Interviewer: What surface does this nanobody cover?

Designer: A largely helical face, with adjoining loops and strands, on an XRE family transcriptional regulator from Corynebacterium. All structures and outcomes here are computed predictions, and real binding may differ.

Interviewer: The target sequence is: MTVNEKRGGDSVSYAVKVKREQMNELRRLTRKNETEMAKTIGVSRGTYRRAMEGENVSAAFIAGASLGFQVPFDSLFYTVETATKQAA

The starting nanobody is: QVQLQESGGGLVQPGGSLRLSCAASGDISSFDYVGWYRQAPGHQRELVAVKIGGSSTKYTESVKGRFTISRDNARKMVYLQMNSLKPEDTAVYYCNAERSRSRYSEDDYEFYWGQGTQVTVSS

The predicted pose of the binder on its target:
Amino acid sequence: MTVNEKRGGDSVSYAVKVKREQMNELRRLTRKNETEMAKTIGVSRGTYRRAMEGENVSAAFIAGASLGFQVPFDSLFYTVETATKQAA
Amino acid sequence: QVQLQESGGGLVQPGGSLRLSCAASGDISSFDYVGWYRQAPGHQRELVAVKIGGSSTKYTESVKGRFTISRDNARKMVYLQMNSLKPEDTAVYYCNAERSRSRYSEDDYEFYWGQGTQVTVSS
Repeated sequence: MTVNEKRGGDSVSYAVKVKREQMNELRRLTRKNETEMAKTIGVSRGTYRRAMEGENVSAAFIAGASLGFQVPFDSLFYTVETATKQAA
Repeated sequence: QVQLQESGGGLVQPGGSLRLSCAASGDISSFDYVGWYRQAPGHQRELVAVKIGGSSTKYTESVKGRFTISRDNARKMVYLQMNSLKPEDTAVYYCNAERSRSRYSEDDYEFYWGQGTQVTVSS
């Protein structure tokens, strides 16, 4: 998920990524494989794998994980500020 | 910073019971995970029981039906009730608690471990 915000005339974007070690810990604690993790979250296994490789995640991914595992956002996700695109 | 201290270990005969306690030096209601691990000689530390988030509890298969994890936030305590003990339960038992500190950093997660309490099950 990416959230855009204006600040002082510049555009700032935010994205959400998985805390990979915490997601892996949750997988081990729940004794699930990747397919079962993806199913619990409500995404494809490919989407889950790309998230674990560092790809930004969607709002649906975040909601699915939070509801499926009953944990708050900060347990599994973190927010990054993306660079303002306008260099070119 | 939170410190964890286990107690309640000891020597017990097969079939016996023990209750382990883990006292925290600070508030534990904010932790994402609280749990118990154990390590037998020559083995890696393994999960025994964990409370996950607000509602989920998981046990390693070998202890299901025999062990019960509980938490008392008011007293800042985590417990492990251990019934029907077997020689293979012999290990040092460690209390663990984990929480996120930040929504802006992947590496800002806190882990706390106690020093361990010995449980020995022997006739």

Numbering runs sequentially along each chain, with no antibody scheme. What comes of p.Asp32Leu in CDR1 with p.Ser55Gly in CDR2?

Designer: The pair is expected to help and becomes the incumbent, the design that later edits build on. Asp32 hydrogen-bonds to target Ser75, whereas leucine rests against target Gln22, Val71 and Ser75. Position 55 only grazes target Gln70 either way. Added nonpolar packing is a plausible reason, though neither edit is isolated.

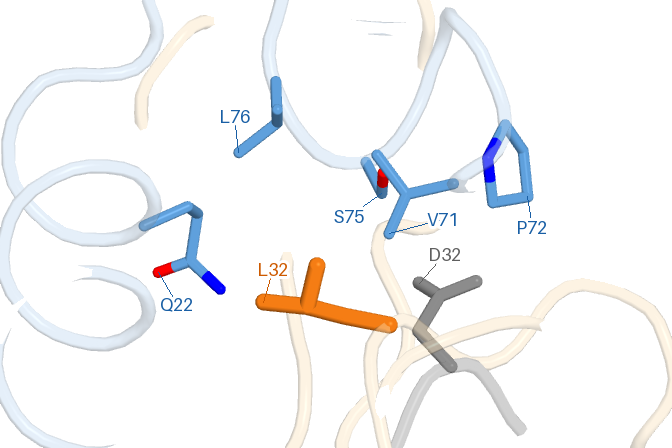
The p.Asp32Leu edit near target Gln22, Val71 and Ser75, with the old side chain gray, the new orange and target residues blue. Here and below, any dashes link polar atoms that lie close in one sampled model; the text goes by what most predictions agree on, which may be fewer bonds.

Interviewer: And p.Leu32Ile?

Designer: That is expected to hurt, so leucine stays. Isoleucine keeps target Val71 and Ser75 but loses Gln22, perhaps because branching nearer the backbone fits less well.

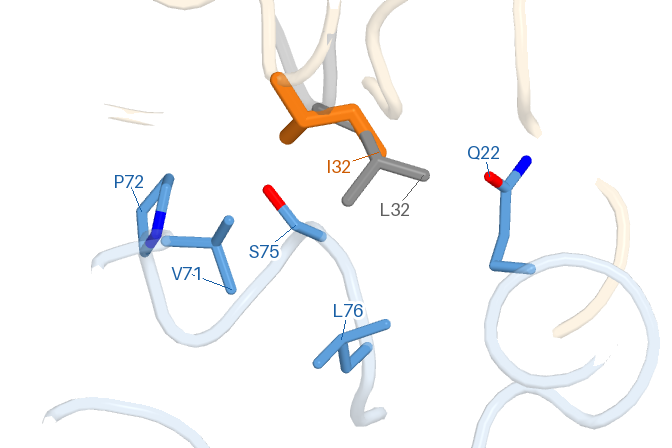
The p.Leu32Ile edit near target Gln22, Val71 and Ser75.

Interviewer: Next door, what about p.Tyr33Glu?

Designer: It should hurt badly. Tyr33 lies against target Glu25 and Leu29 and hydrogen-bonds to Glu25, while this candidate has no reliable placement. Glutamate probably sacrifices packing and repels Glu25.

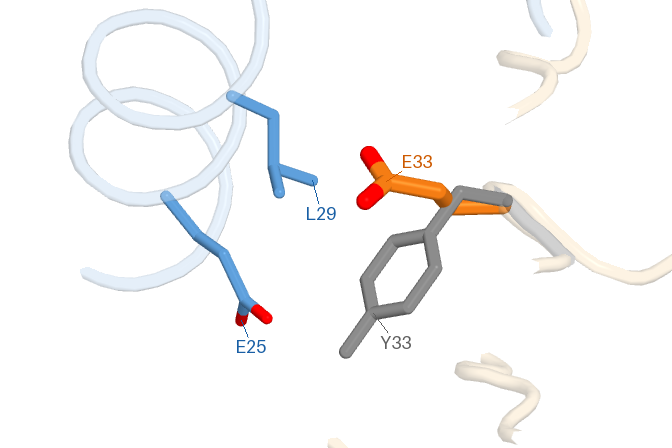
The p.Tyr33Glu edit laid onto the earlier pose, near target Glu25 and Leu29.

Interviewer: How about p.Ser29Val in CDR1 with p.Tyr104Asn in CDR3?

Designer: Together they are expected to hurt. Position 29 loses its faint touch on target Pro72. Tyr104 leans on target Thr79, whereas the smaller asparagine merely brushes Tyr78 and Thr79. Either loss could matter.

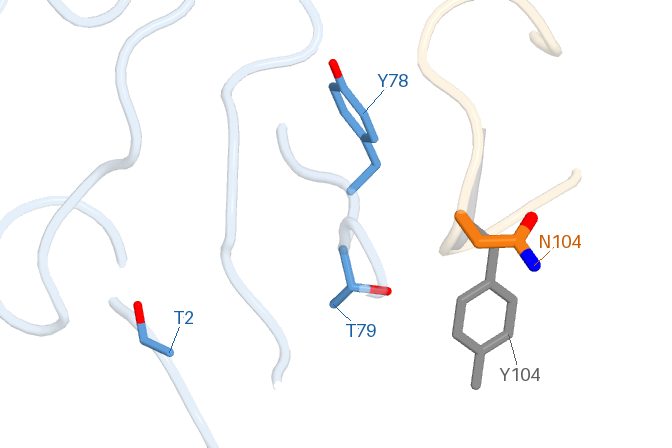
The p.Tyr104Asn edit near target Tyr78 and Thr79.

Interviewer: What of p.Ser30Lys in CDR1 with p.Ser100Asp in CDR3?

Designer: Expect them to hurt greatly. Ser30 skims target Pro72, and Ser100 hydrogen-bonds to target Lys19 and the Asp74 backbone. The candidate's pose is uncertain. A carboxylate beside Asp74 may be unwelcome, but the new lysine could contribute.

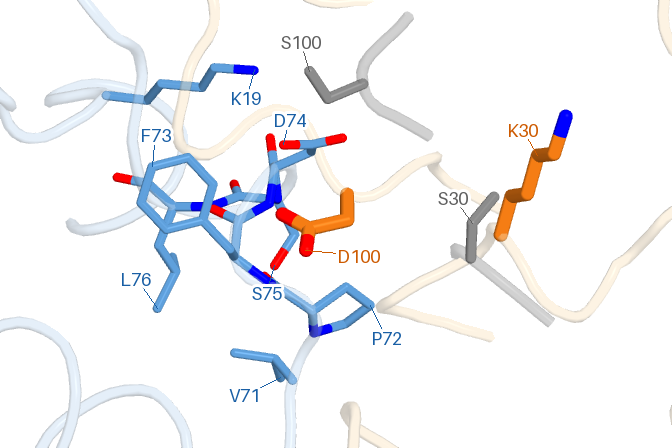
The p.Ser100Asp and p.Ser30Lys edits laid onto the earlier pose, near target Lys19, Pro72 and Asp74.

Interviewer: And p.Gly55Glu with p.Arg103Met?

Designer: This candidate is expected to hurt severely, and its new contacts are unclear. Gly55 sits lightly by target Gln70. Arg103, in CDR3, forms a salt bridge with target Asp74 and a backbone hydrogen bond with Thr79. Uncharged methionine cannot keep that bridge, which may be part of the cost.

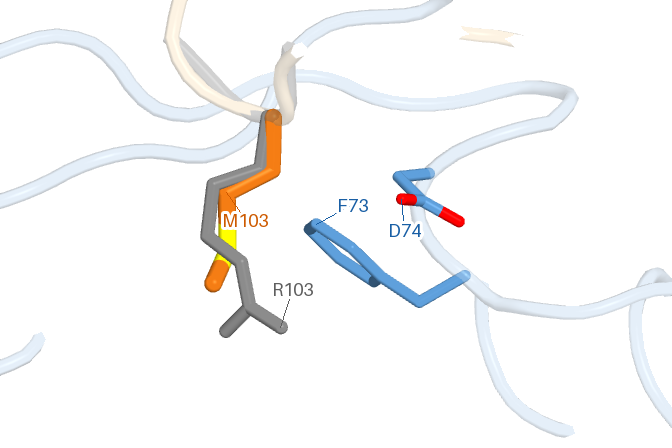
The p.Arg103Met edit near target Phe73 and Asp74.

Interviewer: What happens with p.Leu32Ser and p.Tyr33Gly?

Designer: They should hurt. No dependable pose emerges, and such small residues presumably cannot replace the packing of leucine on target Val71 and tyrosine on target Leu29.

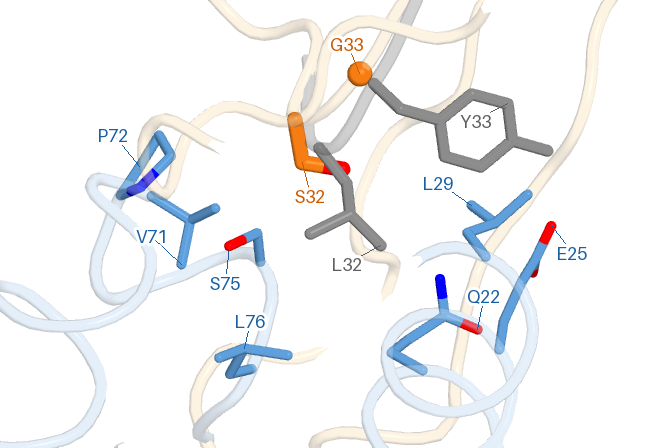
The p.Leu32Ser and p.Tyr33Gly edits laid onto the earlier pose, near target Glu25, Leu29 and Val71.

Interviewer: Take p.Gly53Asp in CDR2 with p.Glu98Thr in CDR3.

Designer: That combination is expected to hurt a lot. Gly53 lies at the edge of target Gln70 and Val71, while Glu98 hydrogen-bonds to target Gln22 near the like-charged Glu25. Aspartate might crowd the loop, but without a trustworthy pose the cause stays open.

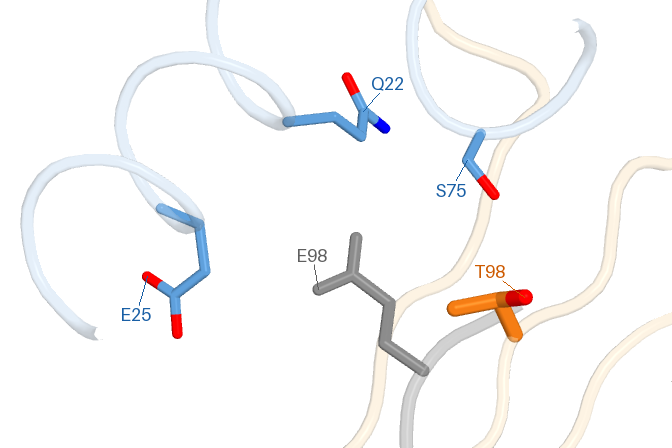
The p.Glu98Thr edit near target Gln22 and Glu25.

Interviewer: And p.Glu98Ile with p.Arg103Ser?

Designer: These should also hurt heavily, leaving the placement unresolved. Isoleucine cannot hydrogen-bond to target Gln22, and serine cannot form the salt bridge to target Asp74. Suspicion again falls on losing Arg103, though another edit accompanies it.

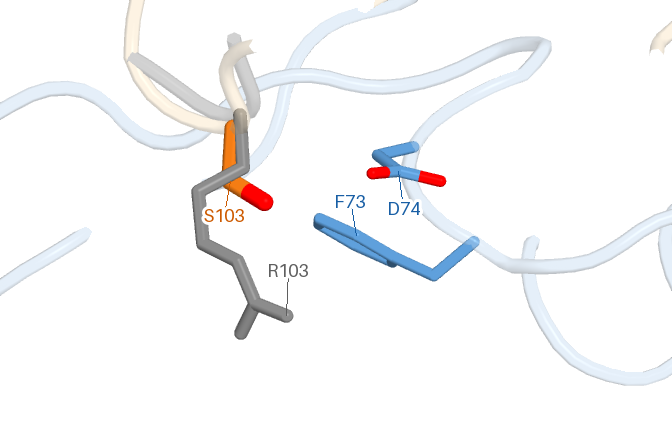
The p.Arg103Ser edit near target Phe73 and Asp74.

Interviewer: Within CDR3, what about p.Ser102Asn with p.Tyr109His?

Designer: They are expected to help, and both enter the incumbent. Position 102 keeps its backbone hydrogen bond to target Lys19. Histidine, like tyrosine, hydrogen-bonds to target Glu21 and lies against Glu21 and Gln22, so local contacts don't explain the gain. Elsewhere, contacts shift both ways, with binder Leu32 trading target Ser75 for Leu26.

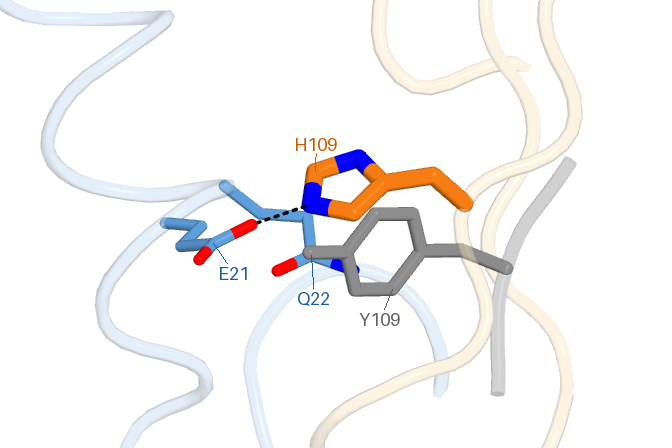
The p.Tyr109His edit near target Glu21 and Gln22.

Interviewer: How does p.Val50Pro in CDR2 fare?

Designer: It is predicted to hurt. Both residues touch target Leu29, but despite gains elsewhere, binder Ile52 loses target Thr30 and Phe69. Proline's constrained backbone may displace the neighboring loop.

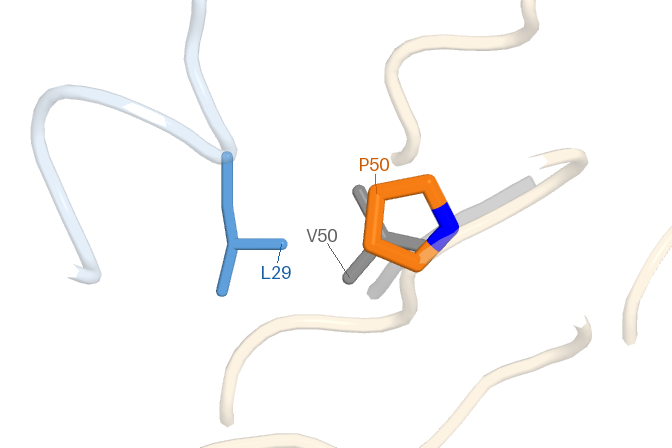
The p.Val50Pro edit near target Leu29.

Interviewer: And p.Gly53Leu with p.Gly54Ala?

Designer: Those are expected to hurt sharply. Gly53 grazes target Phe69, Gln70 and Val71, and Gly54 makes a backbone hydrogen bond with Gln70. The candidate cannot be placed reliably; this turn may need glycine's small size or flexibility.

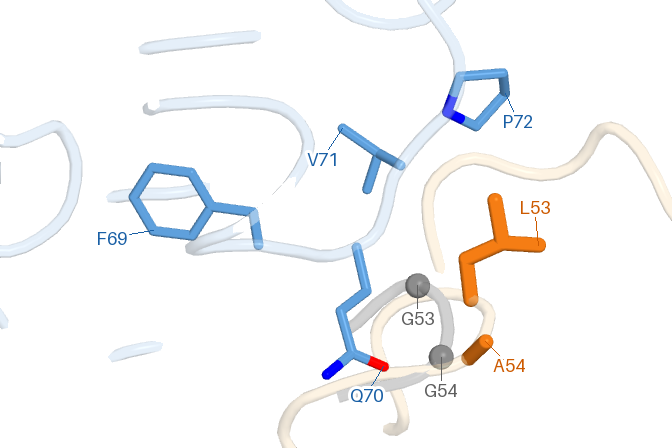
The p.Gly53Leu and p.Gly54Ala edits near target Phe69, Gln70 and Val71.

Interviewer: What about p.Glu98Leu with the reversal p.His109Tyr?

Designer: Little change is expected, so the incumbent stands. Leucine replaces a like charge near target Glu25 with packing, and tyrosine hydrogen-bonds to Glu25 instead of Glu21. Binder Ile52 loses target Thr30 and Phe69, so gains and losses may cancel.

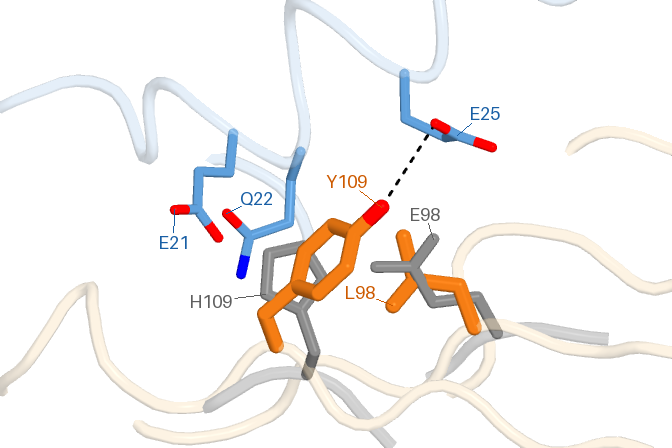
The p.His109Tyr and p.Glu98Leu edits near target Glu21, Gln22 and Glu25.

Interviewer: And p.Lys58Ser in CDR2?

Designer: This edit should help, and it is carried forward. Both side chains contact target Thr30, while binder framework residue Leu47 now reaches target Leu29. Removing a long, positive side chain near target Arg31 and Lys32 may let this edge settle.

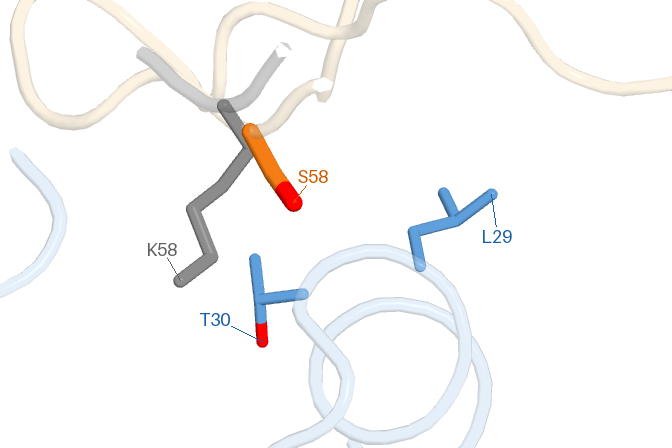
The p.Lys58Ser edit near target Leu29 and Thr30.

Interviewer: What do p.Tyr33Phe and p.Ser100Glu do?

Designer: They are expected to hurt greatly, with no credible pose. Phenylalanine lacks tyrosine's hydroxyl for bonding to target Glu25. Ser100 by now hydrogen-bonds to target Lys19, Gln22 and the Ser75 backbone, a snug site that may reject glutamate. The two effects cannot be separated.

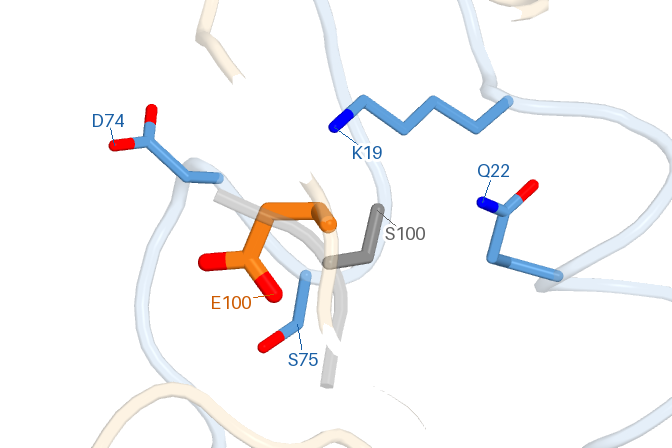
The p.Ser100Glu edit near target Lys19, Gln22, Asp74 and Ser75.

Interviewer: How about p.Ser56Glu in CDR2?

Designer: It is expected to help and joins the incumbent. Serine has no consistent partner, whereas glutamate lies against target Thr30 and forms a salt bridge with Lys32. Its reach and charge appear to suit this basic loop.

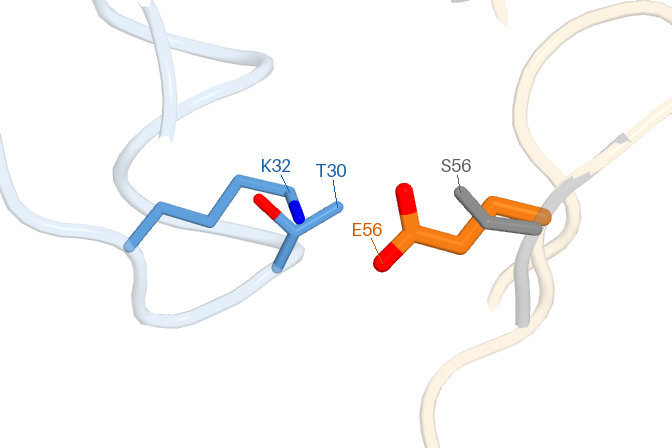
The p.Ser56Glu edit near target Thr30 and Lys32.

Interviewer: And p.Tyr33Met?

Designer: That should make no real difference, so tyrosine remains. Methionine keeps target Leu29 but gives up Glu25, against which binder Glu98 now rests. Given the glutamate result, nonpolar bulk at position 33 seems more important than the hydrogen bond.

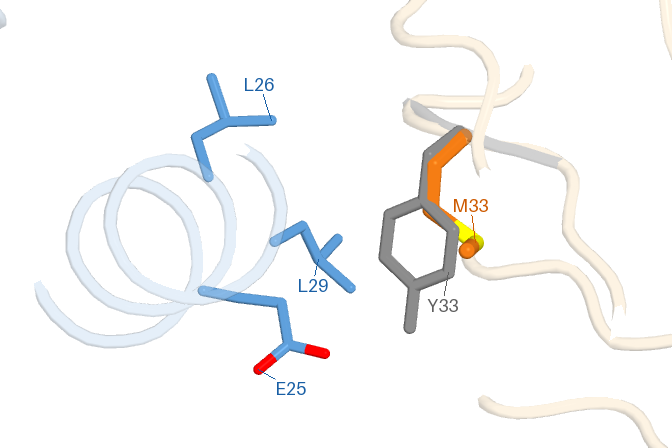
The p.Tyr33Met edit near target Glu25, Leu26 and Leu29.

Interviewer: Which design comes out best overall?

Designer: The one carrying p.Asp32Leu, p.Ser55Gly, p.Ser56Glu, p.Lys58Ser, p.Ser102Asn and p.Tyr109His. It is predicted to be far better than the start, with a confidently modelled interface. Its sequence is: QVQLQESGGGLVQPGGSLRLSCAASGDISSFLYVGWYRQAPGHQRELVAVKIGGGETSYTESVKGRFTISRDNARKMVYLQMNSLKPEDTAVYYCNAERSRNRYSEDDHEFYWGQGTQVTVSS

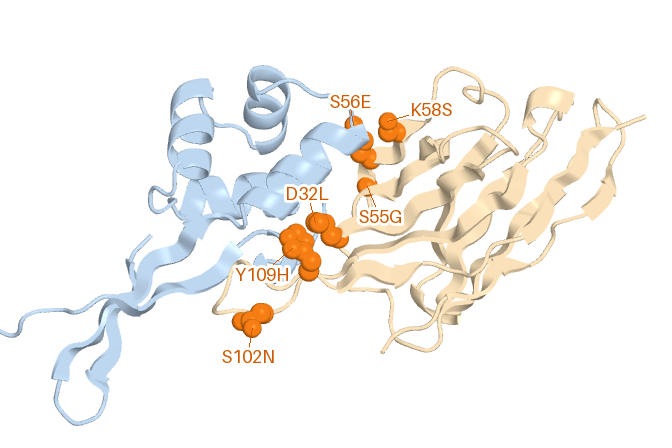
The final complex, with the target pale blue, the binder pale orange and side chains differing from the start as orange spheres.

Interviewer: So what does this target want from a binder?

Designer: The predictions favor nonpolar cover over target Leu26, Leu29, Phe69 and Val71, supplied by binder Leu32, Leu47, Val50, Ile52 and tyrosine or methionine at 33. Around that patch they favor complementary charges: binder Glu56 for target Lys32, Arg103 for target Asp74, and the unedited Glu106 for target Arg20. Small, polar serines suit binder positions 58 and 100, while Asn102 and His109 are supported only as a pair.

In the binder, the predictions disfavor isoleucine at 32, glutamate at 33 and proline at 50. Less certainly, because the evidence comes from paired edits, they argue against acidic residues at 100, replacing Arg103, or adding side chains to Gly53 and Gly54.